# An antibody Fv against L antigen family member 3

The starting design is an antibody Fv that lies across the strands and helices of L antigen family member 3 from flatfish (Pleuronectoidei). All structures and changes in binding described here are predictions, not measurements.

Target sequence, possibly one domain of the protein: MAASGAESRPVRGKTNPETGKLEFFLDVPFPTPQEAEVALRSLSPDREPRKGGISKQLTMSGSTLSVRWIADEARILRVSVNSFLDHLSLVVETMETFGPPVPQ

Starting design: VH: EVQLVQSGAEVKKPGSSVKVSCKASGGTFSKYGISWVRQAPGQGLEWMGVILPLIDLINYAQKFQGRVTITADESTSTAYMELSSLRSEDTAVYYCARKDSHSSFLWTVGYWGQGTLVTVSS VL: NFMLTQPHSVSESPGKTVTISCTRSSGSIRIYLAQWYQQRPGSAPTTVIYDNSNRPSGVPDRFSGSIDSSSNSASLTISGLKTEDEADYYCQSGDFETKSAVFGGGTKLTVL

Folding the sequences together gives this model.
Amino acid sequence: MAASGAESRPVRGKTNPETGKLEFFLDVPFPTPQEAEVALRSLSPDREPRKGGISKQLTMSGSTLSVRWIADEARILRVSVNSFLDHLSLVVETMETFGPPVPQ
Amino acid sequence: EVQLVQSGAEVKKPGSSVKVSCKASGGTFSKYGISWVRQAPGQGLEWMGVILPLIDLINYAQKFQGRVTITADESTSTAYMELSSLRSEDTAVYYCARKDSHSSFLWTVGYWGQGTLVTVSS
Amino acid sequence: NFMLTQPHSVSESPGKTVTISCTRSSGSIRIYLAQWYQQRPGSAPTTVIYDNSNRPSGVPDRFSGSIDSSSNSASLTISGLKTEDEADYYCQSGDFETKSAVFGGGTKLTVL
């Protein structure tokens, strides 16, 4: 799955030399703000998130999780977006199985 | 206003391939998912796959994996779908479809092309 | 993999209200969301609802979408039915793991 044709295909050089960066956004709505917050915490990068010419910023507005990527190359961005969706699927399935964690 | 204009109808022989084009105008091309959807005569809609042109992210429905190739050319704002090893059951109208800027997921549709009839007969 | 199940057909008189259901076989509809498309005979589909309940610009407010988590279903409700609403209606939803989408089988709405 993660090794789909998208990952193996050559990138046509979509990097804009004038800006040097690619930017991509994804909004994921959740039924409640509590579920969006659980997802935010579960999907946020580890303490040292900068590496490999990519950053991923997660925020919430109400019940919507917003994700912003900034990347040097399209291939790196594609891998990160695919990985995020895989992890999102796991987070969603965990919340459906066990319910969102009780706030502390 | 976003418009999607597809290439014209085609008649193909079994075993051959067809490549349908979809030219977008009136909006940003590369940031939104472009899906391909087909509809055999008298049948429902069938999702085939999607491309996000900005990063060349591509996913296919399992049924079409290995026979379908979806590509995009940002310089011409055109997406392409090629289906190989054609059989009579591939006779259908093929639609391209672009995500709405407001919807959440890349496979959703806000704008539909006019459709391209592909007829496969000997 | 998952399936979306719709009734094959529904009919109702002009001015009345009809509801078309779409049941998702696995994975929660409230999280994966549902879209609704209208297709009049001989025409390309058009989008009438996205993300469960949102109407694109130009779609009359008599079209509404909703979900029911307990039955894991989405519904398209059309009030004040007009003869022009006679069409096929398809629901759609997706899956994050497979990064793909599925359409329901479609519902033929007859307005009599």

Numbering is sequential along each chain, and binder residues carry VH or VL. In CDR-H2, VH Leu52 and VH Leu54 rest on target Phe24, while VH Ile55 meets target Leu77, Arg78 and Val81. VL Phe96 covers target Leu88, Ser89 and Val92, and CDR-L1 lies against target Pro29 and Pro31. Salt bridges join VH Glu74, VL Arg30 and VL Lys99 to target Lys14, Glu35 and Asp86, respectively.

## The CDR3 edges and the target strand around Arg12

The first mutant pairs VH His102→Glu in CDR-H3 with VL Glu97→Ser in CDR-L3 and is predicted to boost binding. VH position 102 has no stable contact in either form, and VL position 97 still only grazes target Asp86 and Ser89. The Fv shifts, bringing VH Lys31 against target Arg12. The local contacts do not explain the gain, and neither mutation can be credited alone. Both enter the baseline.

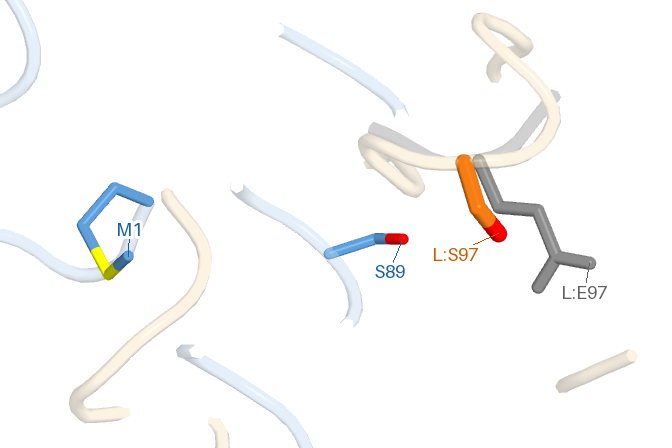
VL Glu97→Ser, with the old side chain in gray, the new one in orange, and target Met1 and Ser89 in blue. Each close-up shows one of several predicted models, with close polar atoms joined by dashes; the text follows the consensus of the predictions, so the two can differ.

With VH Leu52→Trp in CDR-H2, the modelled interface improves greatly. Leucine reaches only target Phe24, whereas tryptophan also meets target Val11 and Arg12, suggesting that the broad indole spans a gap between strand residues. VH Tyr32 replaces VH Lys31 against target Arg12, and VH Leu54 gains target Lys14 and Leu22, although VH Ile55 loses its packing against target Arg78 and Val81. The tryptophan is carried forward.

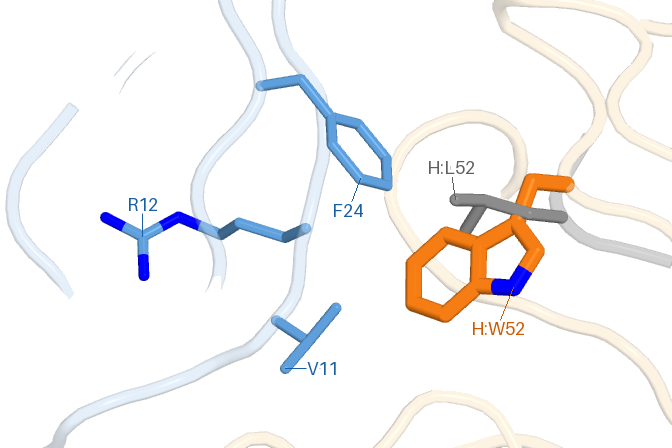
VH Leu52→Trp with target Val11, Arg12 and Phe24.

VH Tyr32→Gly in CDR-H1 is expected to hurt. The tyrosine lies against target Arg12, and glycine has no side chain to take its place. VH Ser104 also leaves target Pro29. Aromatic rings pair well with arginine, so losing that surface is a likely cost, perhaps along with a looser loop. The baseline keeps its tyrosine.

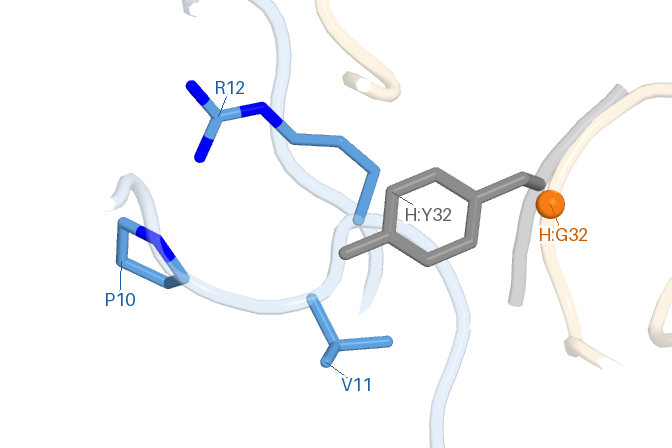
VH Tyr32→Gly with target Pro10, Val11 and Arg12.

## CDR-H2, CDR-H3 and CDR-L1

Combining VH Leu57→Thr in CDR-H2 with VL Ile31→Trp in CDR-L1 gives a large predicted loss. The threonine still touches target Arg78, and the tryptophan adds target Phe30, Glu35 and Met95 to the isoleucine's partners, target Pro31 and Val92. However, VH Tyr32 leaves target Arg12, VL Tyr32 leaves target Val92, and VH Ile55 loses its backbone hydrogen bond to target Arg78. The indole may wedge the interface apart, but the two effects cannot be separated. Neither mutation is kept.

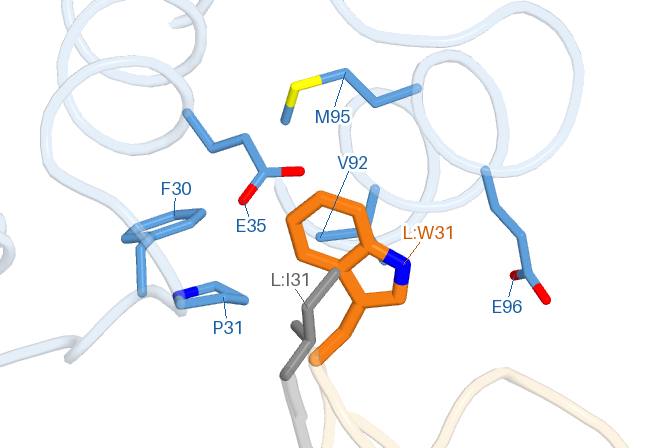
VL Ile31→Trp with target Phe30, Pro31, Glu35, Val92, Met95 and Glu96.

VH Leu106→Pro in CDR-H3, together with VL Gly27→Ala in CDR-L1, leaves predicted binding about the same. Proline retains leucine's contact with target Val11 and exchanges target Leu85 for Leu26, plausibly an even hydrophobic trade. Alanine, like glycine, only brushes target Glu96. The baseline stands.

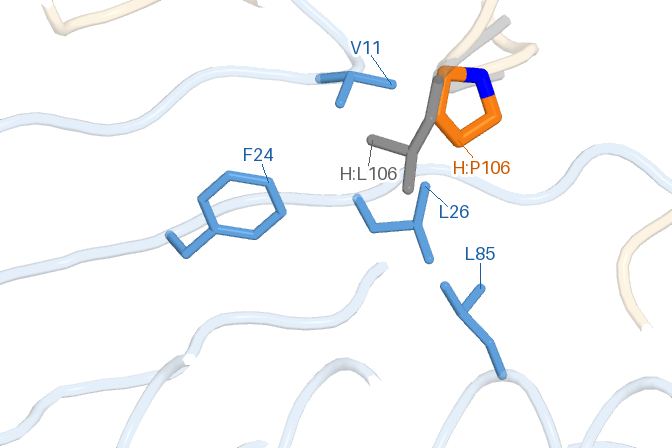
VH Leu106→Pro with target Val11, Phe24, Leu26 and Leu85.

The mutant carrying VH Trp52→Phe in CDR-H2 and VH Ser101→Leu in CDR-H3 is expected to be a weaker binder. Where tryptophan covers target Val11, Arg12 and Phe24, phenylalanine just skims the last of these. The leucine loses serine's faint contact with target Arg9 and Pro10, and VH Ser104 leaves target Pro29. The smaller ring probably lacks the reach, though the leucine may contribute. Both are dropped.

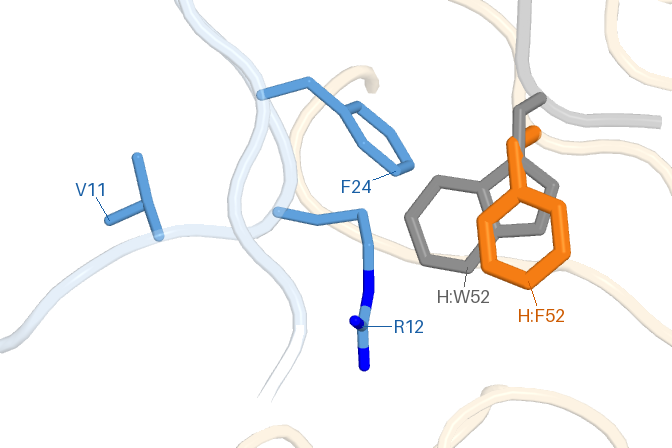
VH Trp52→Phe with target Val11, Arg12 and Phe24.

VH Ser103→Phe in CDR-H3 is predicted to diminish binding. Serine sits at the fringe of target Pro10 and Val11, and phenylalanine only grazes target Arg12. Elsewhere, VH Ile55 gains packing against target Arg78 while VH Leu54 loses target Lys14. The ring seems to add hydrophobic bulk with nowhere to bury it, and serine stays.

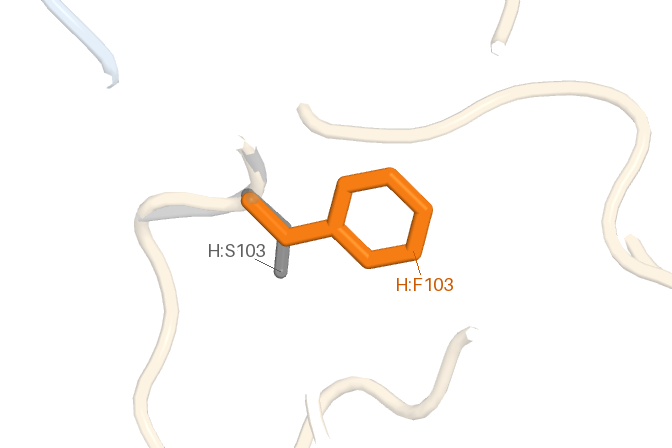
VH Ser103→Phe, with no target residue near enough to be drawn.

With VH Ile55→Tyr in CDR-H2, the modelled interface deteriorates sharply. Tyrosine preserves isoleucine's contacts with target Phe24 and Leu77 and the backbone hydrogen bond to target Arg78, and adds a hydrogen bond to the backbone of target Glu23. Farther away, VH Leu106 gains target Leu26 and VL Ile31 gains target Phe30, but VH Tyr32 loses target Arg12 and VH Ser104 loses target Pro29. Accommodating the longer side chain may disturb the wider fit. Isoleucine is retained.

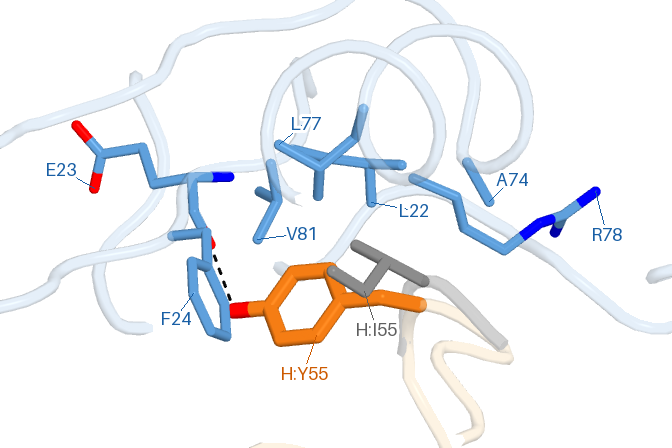
VH Ile55→Tyr with target residues including Glu23, Phe24, Leu77 and Arg78.

## The VL loops, with CDR-H1 and CDR-H3

VL Lys99→Tyr in CDR-L3 brings a large predicted loss. Lysine lies along target Asn82 and Leu85 and forms a salt bridge with target Asp86. The mutant cannot be placed reliably, so its contacts are unknown. A neutral ring cannot supply the charge pair, which is a plausible cause. The baseline keeps lysine.

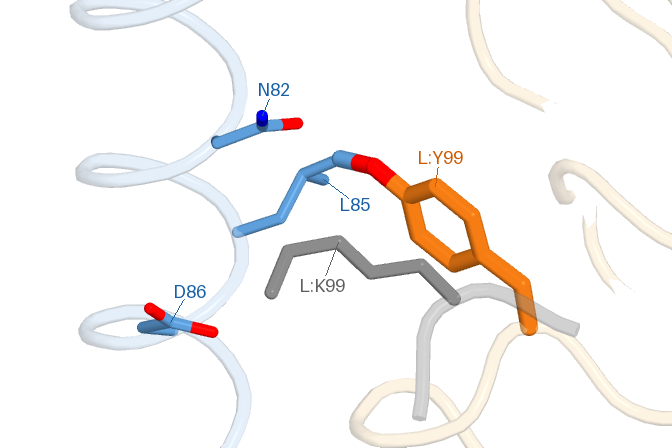
VL Lys99→Tyr with target Asn82, Leu85 and Asp86.

Together, VH Tyr32→Ile in CDR-H1 and VL Ser97→Arg in CDR-L3 are expected to hurt. Isoleucine gives up the ring's contact with target Arg12. Arginine forms a salt bridge with target Glu93, where serine only brushes target Asp86 and Ser89. The Fv shifts, with VH Ile55 settling against target Arg78 and VH Ser104 leaving target Pro29. The result echoes the glycine mutant at VH position 32, although the arginine's own effect is unresolved. Neither is carried forward.

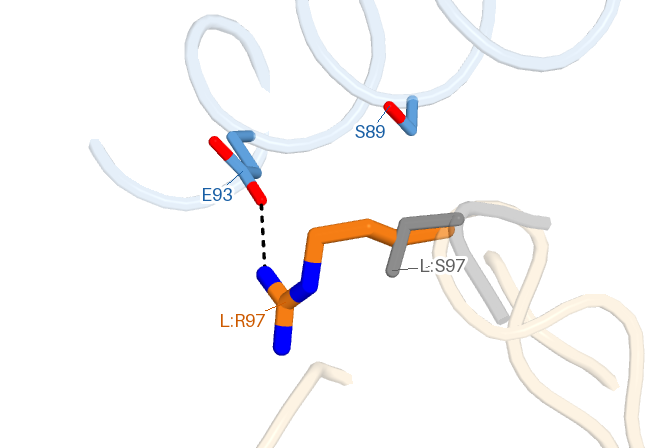
VL Ser97→Arg with target Ser89 and Glu93.

Predicted binding is essentially unchanged by VH Ser103→Ile in CDR-H3 plus VL Tyr32→Thr in CDR-L1. Isoleucine loses serine's marginal contacts, and threonine only skims target Val92 and Glu96, whereas tyrosine rests on that valine. As the Fv moves, VH Leu54 trades target Leu22 for Phe24, VH Ile55 gains target Val81, and VH Phe105 gains target Leu85. These contacts may offset VH Tyr32 leaving target Arg12 and VH Leu57 leaving target Arg78. The pair is not adopted.

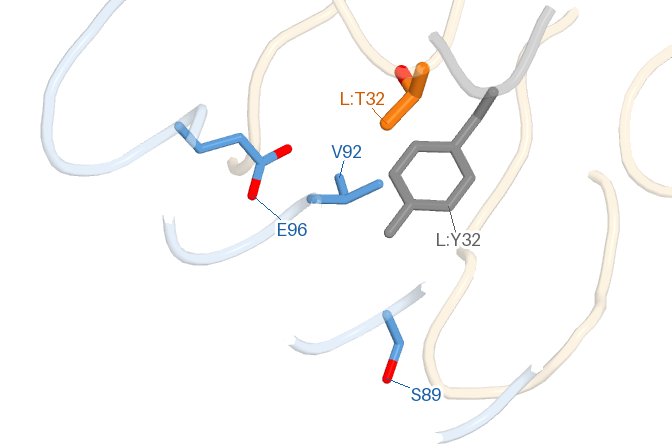
VL Tyr32→Thr with target Ser89, Val92 and Glu96.

The VL Leu33→Arg mutant, in CDR-L1, is expected to be a much weaker binder. Both side chains lie against target Pro29, and the only contact lost is between VH Tyr32 and target Arg12. The contacts alone hardly explain so large an effect, but pressing a charge against nonpolar proline may carry a desolvation cost. Leucine stays.

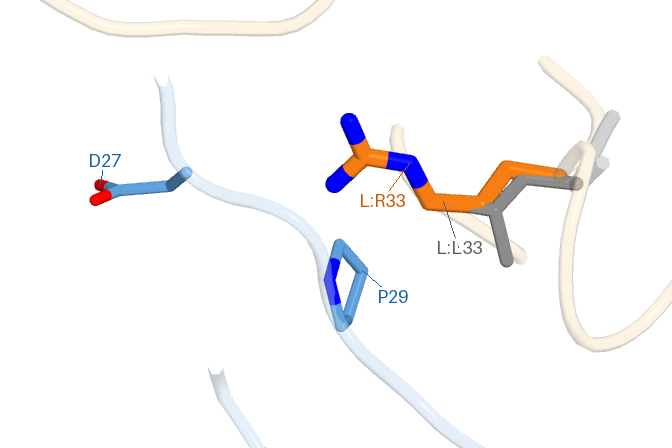
VL Leu33→Arg with target Asp27 and Pro29.

## The target backbone at Gly13 and the helical face

VH Lys31→Ser in CDR-H1 yields a predicted gain. Lysine rests against target Gly13, and their backbones share a hydrogen bond. Serine keeps that bond and replaces the packing with a hydrogen bond from its hydroxyl to the same glycine's backbone. A short polar group appears to suit this close approach to the strand. VH Ile55 also gains packing against target Arg78, and VH Leu106 against target Leu26. The serine joins the baseline.

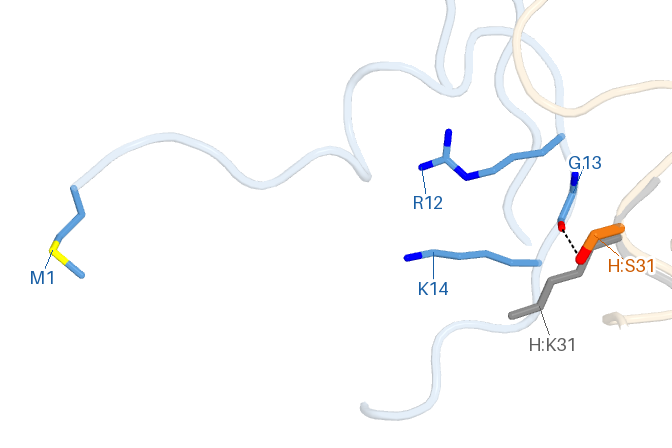
VH Lys31→Ser with target Met1, Arg12, Gly13 and Lys14.

VH Leu57→Glu in CDR-H2 is predicted to diminish binding greatly. Leucine's packing against target Arg78 gives way to a hydrogen bond with target Asn82, and no salt bridge forms. The backbone hydrogen bond to target Arg78 passes from VH Ile55 to VH Asp56. VH Phe105 gains target Leu26 and Leu85, while VH Lys99 loses target Val11 and VH Leu106 loses target Leu26. Nonpolar cover for the arginine seems to matter more than an opposite charge nearby. Leucine is retained.

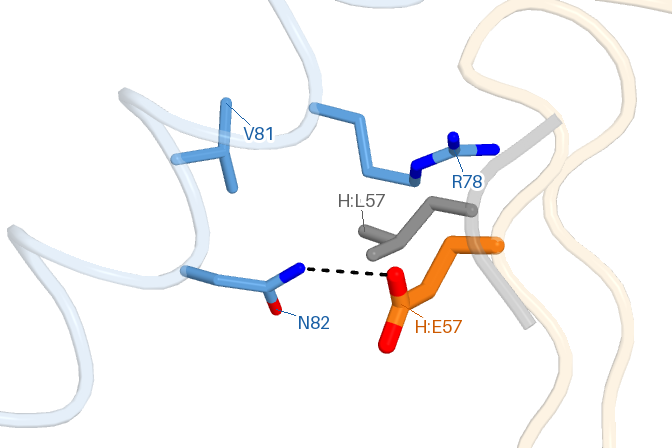
VH Leu57→Glu with target Arg78, Val81 and Asn82.

With VL Phe96→Asn in CDR-L3, the modelled interface deteriorates. Phenylalanine covers target Leu88, Ser89 and Val92, whereas asparagine meets target Leu26 and hydrogen-bonds to the backbone of target Asp27. Among other rearrangements, VL Ser97 picks up target Leu88 and VH Leu57 leaves target Arg78. A small amide probably cannot replace the ring on this largely hydrophobic helical patch. The mutation is dropped.

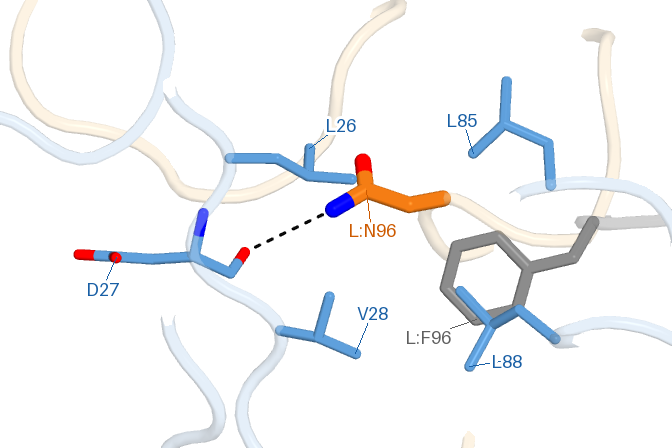
VL Phe96→Asn, with the old binder laid onto the new pose, beside target Leu26, Asp27, Val28, Leu85 and Leu88.

## The whole interface

The best design carries VH Lys31→Ser, VH Leu52→Trp, VH His102→Glu and VL Glu97→Ser. It is expected to be a much stronger binder than the start, and its interface is modelled with confidence.

Final design: VH: EVQLVQSGAEVKKPGSSVKVSCKASGGTFSSYGISWVRQAPGQGLEWMGVIWPLIDLINYAQKFQGRVTITADESTSTAYMELSSLRSEDTAVYYCARKDSESSFLWTVGYWGQGTLVTVSS VL: NFMLTQPHSVSESPGKTVTISCTRSSGSIRIYLAQWYQQRPGSAPTTVIYDNSNRPSGVPDRFSGSIDSSSNSASLTISGLKTEDEADYYCQSGDFSTKSAVFGGGTKLTVL

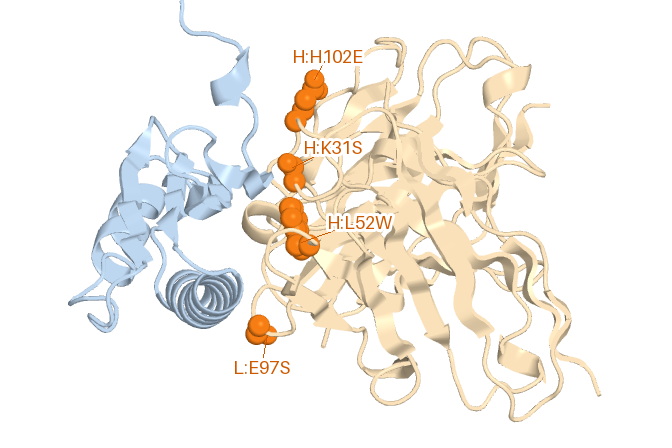
The final complex, with the target in pale blue, the binder in pale orange, and side chains that differ from the start as orange spheres.

On the target's strands, the predictions favor tryptophan at VH 52 across target Val11 and Phe24, tyrosine at VH 32 against target Arg12, and a small hydroxyl at VH 31 for the backbone of target Gly13. On the helical face, they favor aliphatic side chains at VH 55 and VH 57 around target Leu77 and Arg78, an aromatic ring at VL 96 over target Leu88 and Val92, and a positive charge at VL 99 beside target Asp86. Against target Pro29, they favor nonpolar leucine at VL 33.

The predictions argue against charge at VH 57 or VL 33, and against aromatic bulk at VH 55, VH 103 and possibly VL 31. A new hydrogen bond or salt bridge is no assurance of a predicted gain, particularly when existing packing is lost with it.